Q: The target is a probable nicotinate-nucleotide adenylyltransferase: MKIGLYFGTFNPIHIGHLIIANHMAENSDLDQVWMVVTPHNPLKKKDTLLDDYQRLHLVNLATEDYPKLKPSDIEFKLPQPNYTVNTLAHLQDKFPSYEFSLIMGEDNLNSLHKWKNYEAILQNHQIYVYPRLNTDTIDNQFINHQKIHIIKAPIVEISSTFIRENIKNKKNIQPLLPPKVWKYIDHSNFYKK

The starting minibinder is: NKFIIRIVEERLDKAHDMVEKEYDKQVILEFLKNFKIFAEKLYKETPKDDKETVKFLKETVELLKEMIAWIKYYIEQGLSFLH

Here is the predicted structure of the unmutated complex.
Amino acid sequence: MKIGLYFGTFNPIHIGHLIIANHMAENSDLDQVWMVVTPHNPLKKKDTLLDDYQRLHLVNLATEDYPKLKPSDIEFKLPQPNYTVNTLAHLQDKFPSYEFSLIMGEDNLNSLHKWKNYEAILQNHQIYVYPRLNTDTIDNQFINHQKIHIIKAPIVEISSTFIRENIKNKKNIQPLLPPKVWKYIDHSNFYKK
Amino acid sequence: NKFIIRIVEERLDKAHDMVEKEYDKQVILEFLKNFKIFAEKLYKETPKDDKETVKFLKETVELLKEMIAWIKYYIEQGLSFLH
């Protein structure tokens, strides 16, 4: 079973995340895409960051009607800060019959050479890359690597920060969120302070 | 001592604002390192009988250590703060 890992804070998850995740699931050899929720870190403002399980719940609401998309809490009990090579090793130990791949944006590919043990990642894992909105080509040292697969996706320029700011300012952001996510955020009064 | 607590809280707010506004990560790292030195000096100079301020400063130093570890992680992984 081939699994693509799409990491994010998802504070909150929005339609931009779903568009990328679904596109990768439908336009690759992946059987599933796991929306891997990153744990809380102290660099993020405490009053604007939902706790790990609240963010996981929003991801579950966003993905429950998509058979190929799954929420994942796999990093929640790992030592923090957690390097991606360690998450991959943990997943391979836990699910030895699965093949894990990374899903990342062009910016992450451009920095891949800086990642801890990136050679081991490339040796053992496929990487699916979506280009930036404003570029037709990717130009970096990995473009022709046999483990790197470029998949052009429809990109919407939405950020969770923009969403949180508009909710705080009492503006209707409903079109940018999955319906179940919006409803839950609204009823829970998240991000209104 | 409410004055010390207010000054430190304002610097914490600035650190979070620099992250939110996506300042250069090396600039944020240096700010955090200098802030940690400042907080440690305040901790050393605060009278032991001011237990509220001593506790706050000790907790602040530990928080800054964690923030420094996380910013180094972002630098080493080439991650954006939006990811």
């Amino acid at each position: 079973m081939k699994i693509g890992l799409y990491f994010g804070t998802f504070n909150p998850i929005h339609i931009g995340h779903l568009i990328i995740a679904n596109h990768m699931a439908e336009n690759s050899d992946l059987d599933q895409v796991w929306m891997v929720v990153t744990p809380h870190n102290p660099l993020k403002k405490k009053d604007t960051l939902l706790d790990d399980y609240q963010r996981l719940h929003l991801v579950n609401l966003a993905t429950e009607d998509y058979p190929k998309l799954k929420p994942s809490d796999i990093e929640f009990k790992l030592p923090q800060p957690n390097y991606t090579v360690n998450t991959l090793a943990h997943l391979q130990d836990k699910f030895p019959s699965y093949e894990f791949s990374l899903i990342m944006g062009e910016d992450n590919l451009n920095s891949l050479h800086k990642w801890k043990n990136y050679e081991a990642i490339l040796q053992n894992h496929q990487i699916y890359v979506y280009p930036r909105l404003n570029t037709d080509t990717i130009d970096n040292q990995f473009i022709n690597h046999q483990k790197i697969h470029i998949i052009k996706a429809p990109i919407v320029e939405i950020s969770s920060t923009f969403i949180r700011e508009n909710i705080k300012n009492k503006k209707n952001i409903q079109p940018l969120l999955p319906p179940k996510v919006w409803k839950y955020i609204d009823h829970s009064n998240f991000y209104k302070k | 001592n409410k004055f010390i607590i207010r000054i430190v809280e304002e610097r914490l707010d600035k650190a979070h604002d620099m992250v939110e506004k996506e300042y250069d990560k090396q600039v944020i790292l240096e700010f955090l390192k200098n802030f940690k030195i400042f907080a440690e000096k305040l901790y050393k100079e605060t009278p032991k009988d001011d237990k509220e301020t001593v506790k706050f400063l000790k907790e602040t130093v530990e928080l800054l250590k964690e923030m420094i570890a996380w910013i180094k992680y972002y630098i080493e992984q080439g991650l954006s703060f939006l990811h």

A: All structures and binding effects here are predictions from computer-modelled interfaces, not measurements.

Q: The first design puts phenylalanine in place of Ala69, which grazes target Pro81 from the binder's third helix. What happens?

A: It is predicted to bind more weakly, so the start remains the reference. No reliable bound arrangement emerges, leaving the cause uncertain.

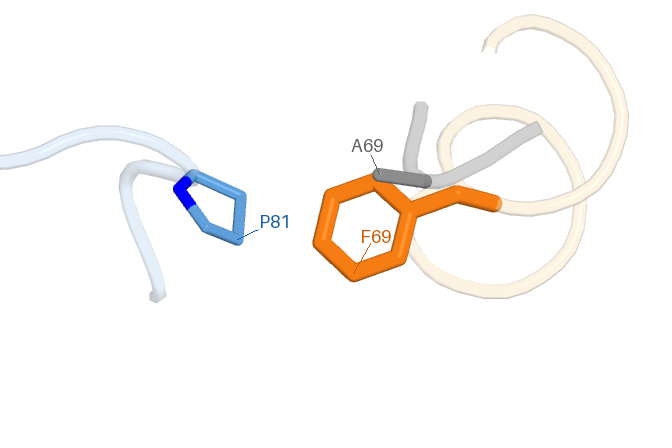
Phenylalanine in place of Ala69 near target Pro81, with the old side chain gray, the new one orange and target residues blue. Each close-up shows one of several predicted models, with close polar atoms joined by dashes; the description keeps to bonds found in a majority of the models.

Q: What about aspartate in place of Leu82, a residue in the binder's terminal loop with no consistent target contact?

A: This is expected to enhance affinity and becomes the reference. Asp82 rests against target Ser159 and Ser160, hydrogen-bonding to the Ser160 and Thr161 backbones and the Thr161 side chain. A carboxylate probably suits this polar helix start.

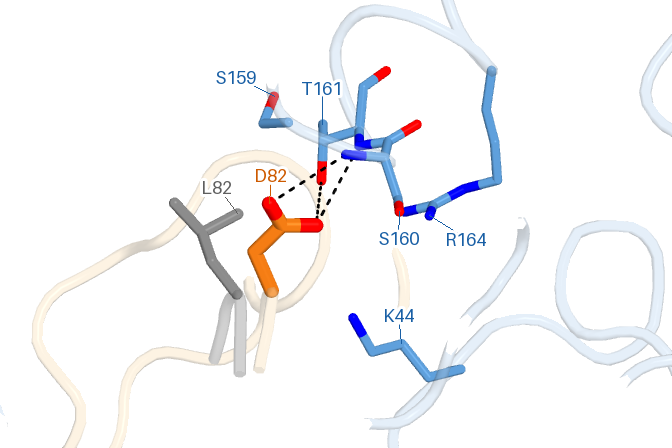
Aspartate in place of Leu82, with target Ser159, Ser160 and Thr161.

Q: And asparagine in place of that Asp82, at the same serines and threonine?

A: Predicted binding weakens, so aspartate stays. Asparagine hydrogen-bonds to target Lys44 and Thr161 but loses the backbone bonds, suggesting that charge matters beyond shape.

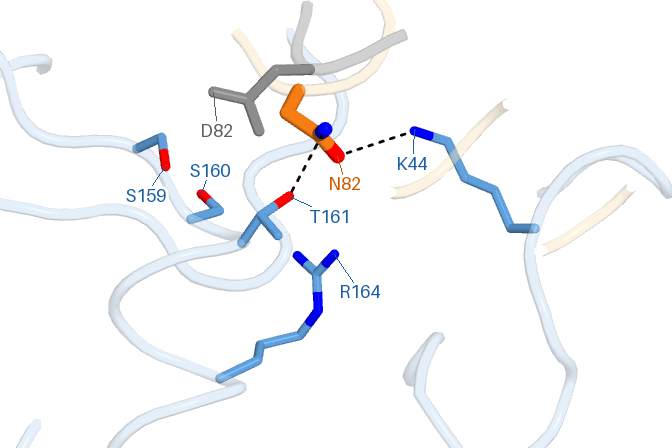
Asparagine in place of Asp82, with target Lys44, Ser160 and Thr161.

Q: The binder's last residue bonds to the backbones of target Phe7 and Thr9. How does tyrosine in place of His83 fare?

A: The design is predicted to bind more tightly and takes over as the reference. The tyrosine lies against target Phe7 and Asn108, while its backbone still bonds to Thr9. The larger ring may fill this site better, although binder Asp82 loses its bonds to the target backbone.

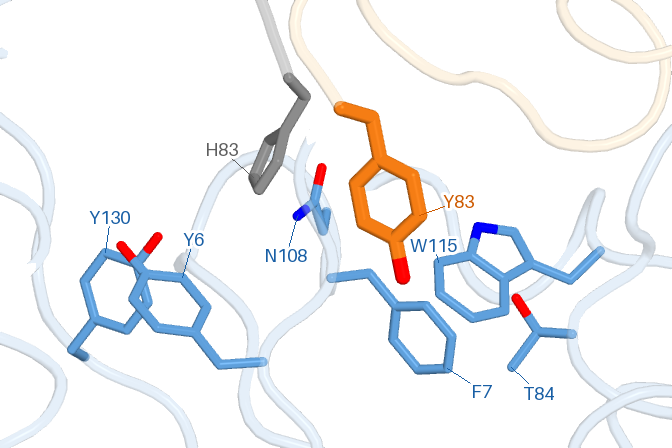
Tyrosine in place of His83, with target Phe7 and Asn108.

Q: The next design changes the third helix: histidine in place of Trp70, aspartate in place of Ile75 and leucine in place of Gln77. Trp70 covers target Asn41, Pro42, Leu43, Gln80 and Pro81, Ile75 brushes Lys114, and Gln77 meets target Tyr83, Trp115 and Lys116. What follows?

A: Together they are expected to hurt, and none is kept. The binder shifts, its Tyr73 leaving target Pro81 and Asn82. His70 bonds to target Gln80 but loses Asn41, Asp75 meets Lys114, and Leu77 loses Trp115 while reaching Pro81 and Thr84. No single swap can be blamed.

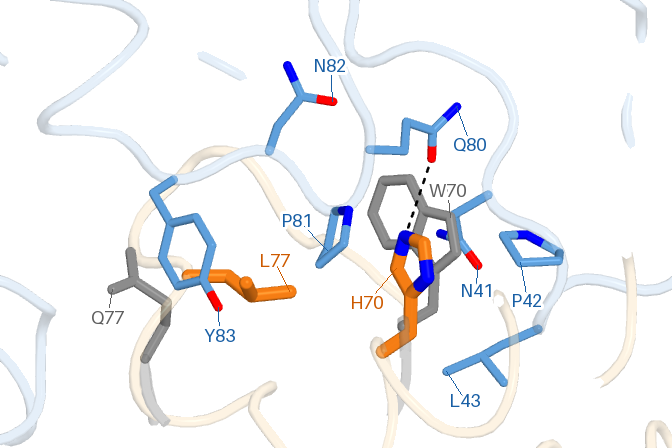
Histidine in place of Trp70 and leucine in place of Gln77, with target Pro42, Gln80, Pro81 and Tyr83.

Q: What does glutamate in place of Gln77 do alone, where glutamine touches target Tyr83, Trp115 and Lys116?

A: Predicted affinity is about the same, so the reference stands. Glutamate gains hydrogen bonds to target Thr84 and loses the bond to Lys116, perhaps an even trade.

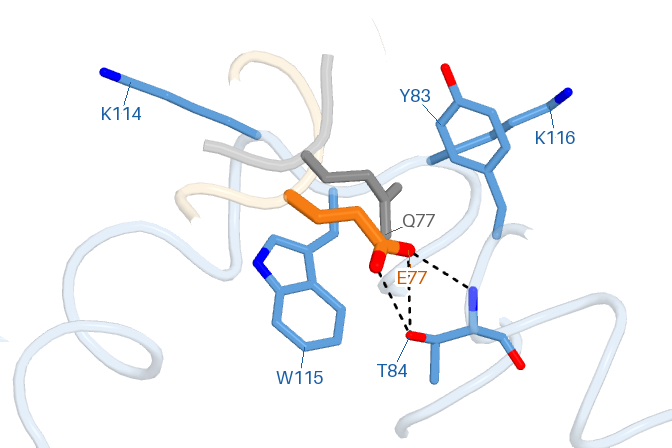
Glutamate in place of Gln77, with target Thr84, Trp115 and Lys116.

Q: And arginine in place of Leu79, a binder loop residue resting on target Trp115?

A: That is expected to reduce affinity and is dropped. Arginine reaches target Phe7 and Thr84 and forms a salt bridge with Glu75, but neighbouring binder residues lose bonds to target Lys116, Ser111 and Thr9. Accommodating the long, charged chain may cost more than it returns.

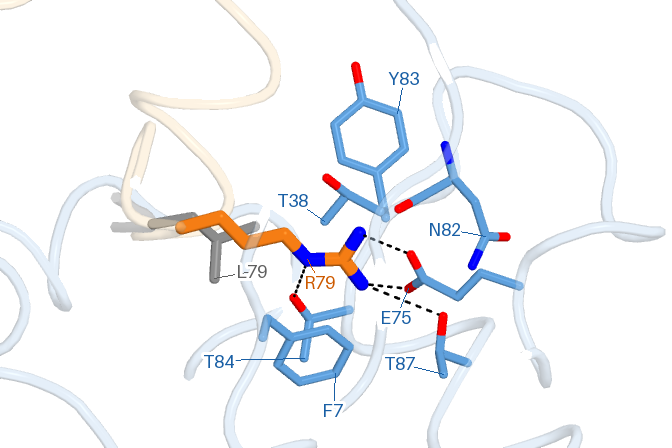
Arginine in place of Leu79, with the old binder overlaid on the new pose near target Phe7, Glu75 and Thr84.

Q: Another design combines tyrosine in place of Met67, arginine in place of Tyr74 and phenylalanine in place of Leu79. From the third helix, Met67 touches target Pro42 and Leu43, and Tyr74 touches Leu43 and bonds to Asn41. Leu79 meets target Trp115. What is the result?

A: It is predicted to bind far more weakly, leaving the reference unchanged. Without a dependable model of the complex, the contacts offer no explanation.

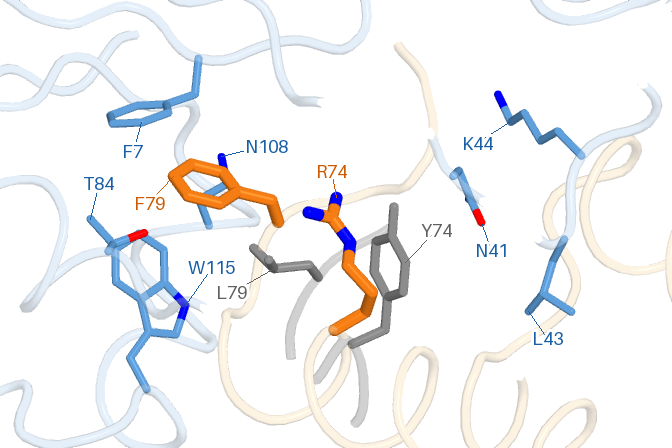
Phenylalanine in place of Leu79 and arginine in place of Tyr74, with target Asn41, Leu43 and Trp115.

Q: What about phenylalanine in place of Tyr74, removing the hydroxyl that bonds to target Asn41?

A: The swap is expected to hurt greatly, so tyrosine stays. The ring still meets target Leu43, but the Asn41 bond disappears, as does binder Gln77's bond to target Lys116. The hydroxyl probably helps anchor the helix.

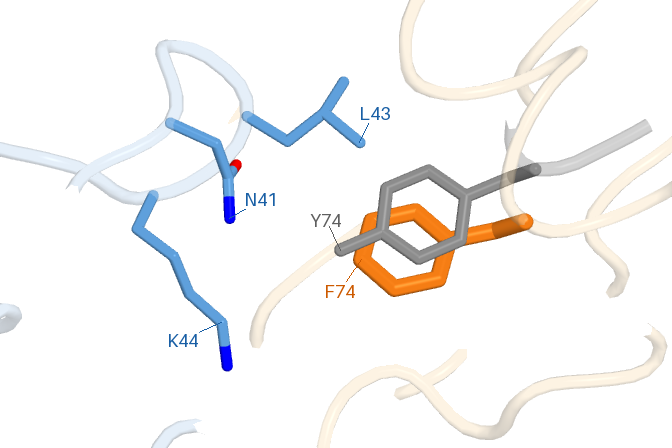
Phenylalanine in place of Tyr74, with target Asn41 and Leu43.

Q: On that helix, Tyr73 lies across target Pro81, Asn82 and Tyr83, bonding to the Asn82 backbone. How does asparagine in place of Tyr73 compare?

A: Weaker binding is predicted, and the reference holds. Asparagine keeps that bond but nestles only against Pro81, suggesting that covering this loop matters.

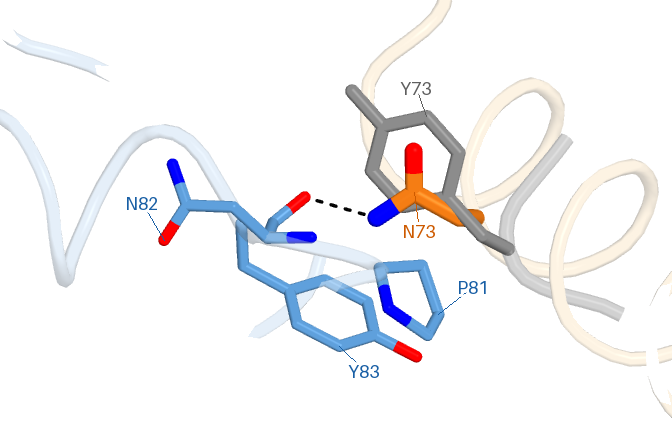
Asparagine in place of Tyr73, with target Pro81, Asn82 and Tyr83.

Q: Next come tryptophan in place of His16, isoleucine in place of Tyr73 and glutamate in place of Gln77. His16, on the first helix, bonds to the target Pro42 backbone and touches Leu43 through Lys45. The others meet the target's Pro81 and Trp115 regions, as before. How do they fare together?

A: They are expected to enhance affinity, and all enter the reference. Trp16 keeps the Pro42 bond, Ile73 covers target Pro81 through Tyr83, and Glu77 bonds to Thr84. Binder Asp13 also gains a salt bridge with target Lys45. Glutamate alone makes little difference, so the other swaps probably contribute, though their shares are unknown.

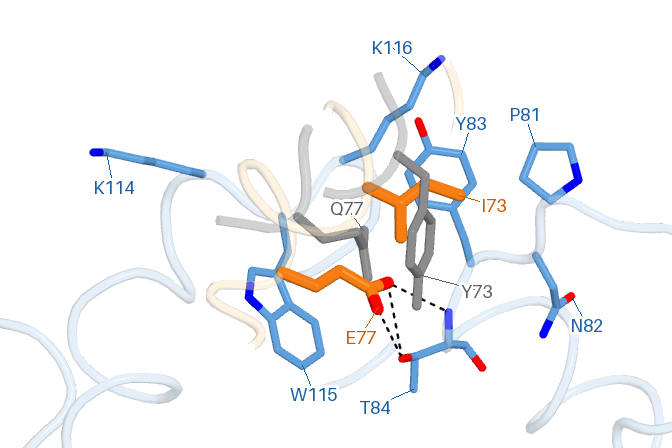
Glutamate in place of Gln77 and isoleucine in place of Tyr73, with target Pro81, Tyr83, Thr84 and Trp115.

Q: And aspartate in place of Trp16, which contacts target Pro42, Leu43 and Lys45?

A: Predicted binding is far weaker, so tryptophan remains. Aspartate finds no lasting partner, and binder Asp13 loses its salt bridge. Unlike histidine or tryptophan, it seems too small and charged to lie along this loop.

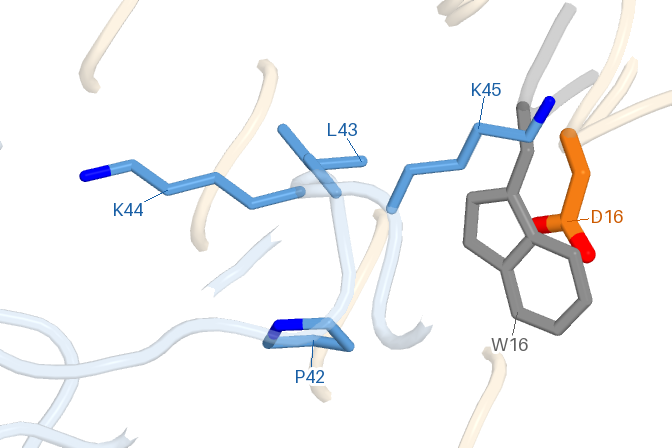
Aspartate in place of Trp16, with target Pro42, Leu43 and Lys45.

Q: Binder Asp82 now hydrogen-bonds to target Ser159 through Thr161 and pairs with Arg164. What does valine in place of Asp82 do?

A: It is expected to reduce affinity and is not kept. Like leucine, valine makes no stable contact, presumably because a hydrocarbon offers this site neither hydrogen bonds nor charge.

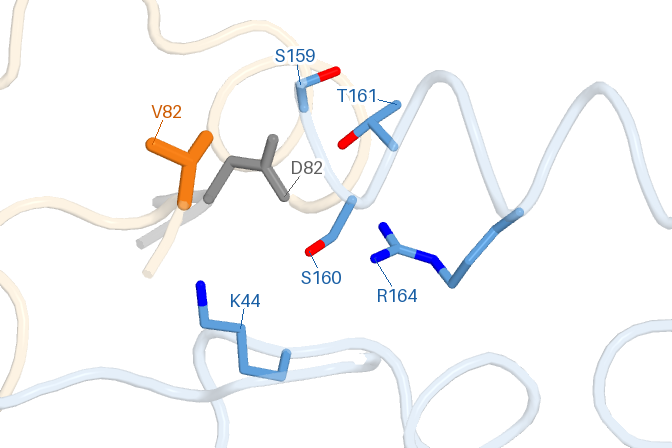
Valine in place of Asp82, with target Ser159, Thr161 and Arg164.

Q: What about tryptophan in place of Leu79, which in this reference only skims target Asn108?

A: Tighter binding is predicted, making this the reference. Tryptophan settles against target Phe7, Asn108 and Trp115. Its broad, uncharged ring probably suits this partly aromatic site better than leucine or arginine.

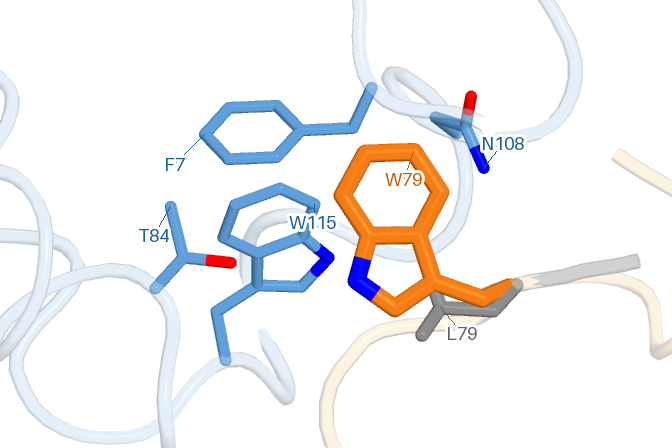
Tryptophan in place of Leu79, with target Phe7, Asn108 and Trp115.

Q: And glutamine in place of Glu20, a first-helix residue forming a salt bridge with target Arg164?

A: The swap is expected to help and is carried forward. Glutamine gives up the bridge and only brushes target Glu165. Less repulsion from Glu165 is plausible, but the contacts alone do not explain the gain.

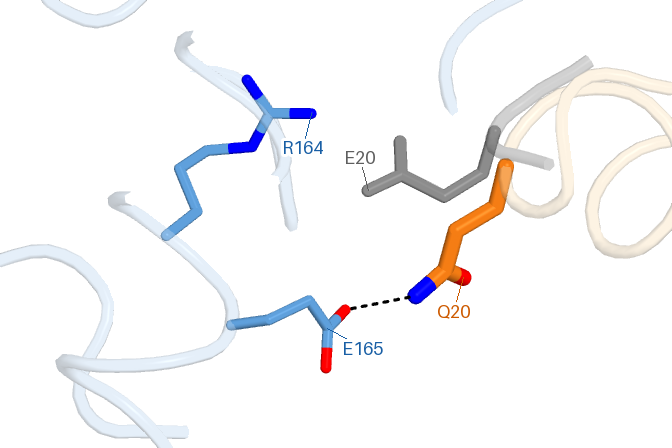
Glutamine in place of Glu20, with target Arg164 and Glu165.

Q: How about asparagine in place of Gly78, a binder loop residue whose backbone bonds to target Asn108?

A: Predicted affinity is essentially unchanged, so glycine stays. Asparagine keeps that bond and adds others to target Ser111 and the Asp107 backbone. These may merely replace bonds to water.

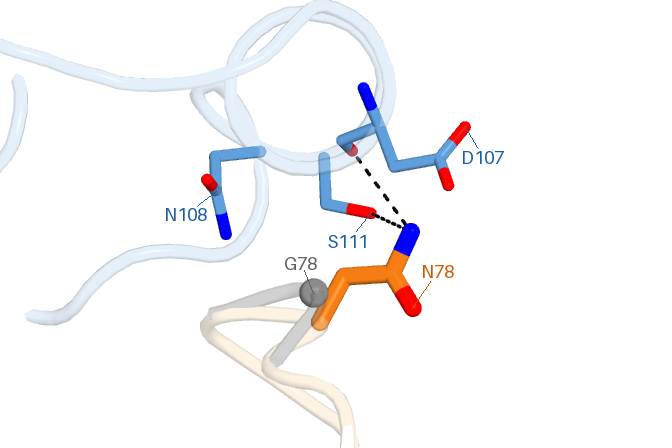
Asparagine in place of Gly78, with target Asp107, Asn108 and Ser111.

Q: Which design is best overall?

A: The one carrying Trp16, Gln20, Ile73, Glu77, Trp79, Asp82 and Tyr83. Its interface is modelled with confidence, and it is predicted to bind far more tightly than the start: NKFIIRIVEERLDKAWDMVQKEYDKQVILEFLKNFKIFAEKLYKETPKDDKETVKFLKETVELLKEMIAWIKIYIEEGWSFDY

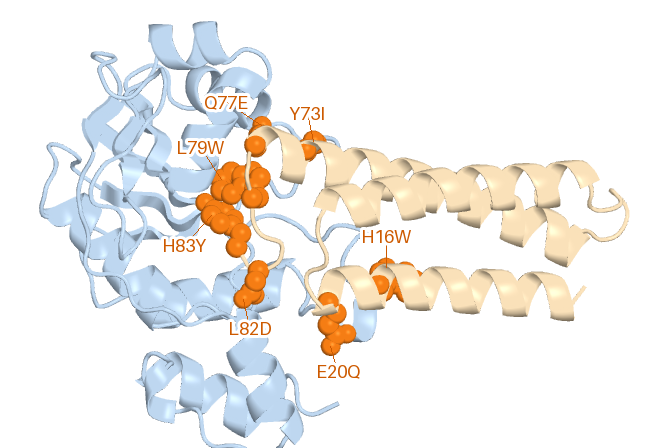
The final complex, with the target pale blue, the binder pale orange and side chains that differ from the start as orange spheres.

Q: What does this target want from a binder?

A: Along the target's Asn41 to Lys45 loop, the predictions favor a ring at binder position 16 and tyrosine, with its hydroxyl, at 74. Binder Met67 and Trp70 also cover this loop, though neither is swapped alone. Near target Pro81, they favor a small residue at 69 and nonpolar bulk at 73.

In the binder's terminal loop, they favor large aromatics at 79 and 83 against target Phe7, and aspartate at 82 beside target Ser160, Thr161 and Arg164. They disfavor negative charge at binder positions 16 and 20, arginine at 79 and neutral replacements at 82. Extra hydrogen bonds at 77 or 78 alone bring little predicted benefit.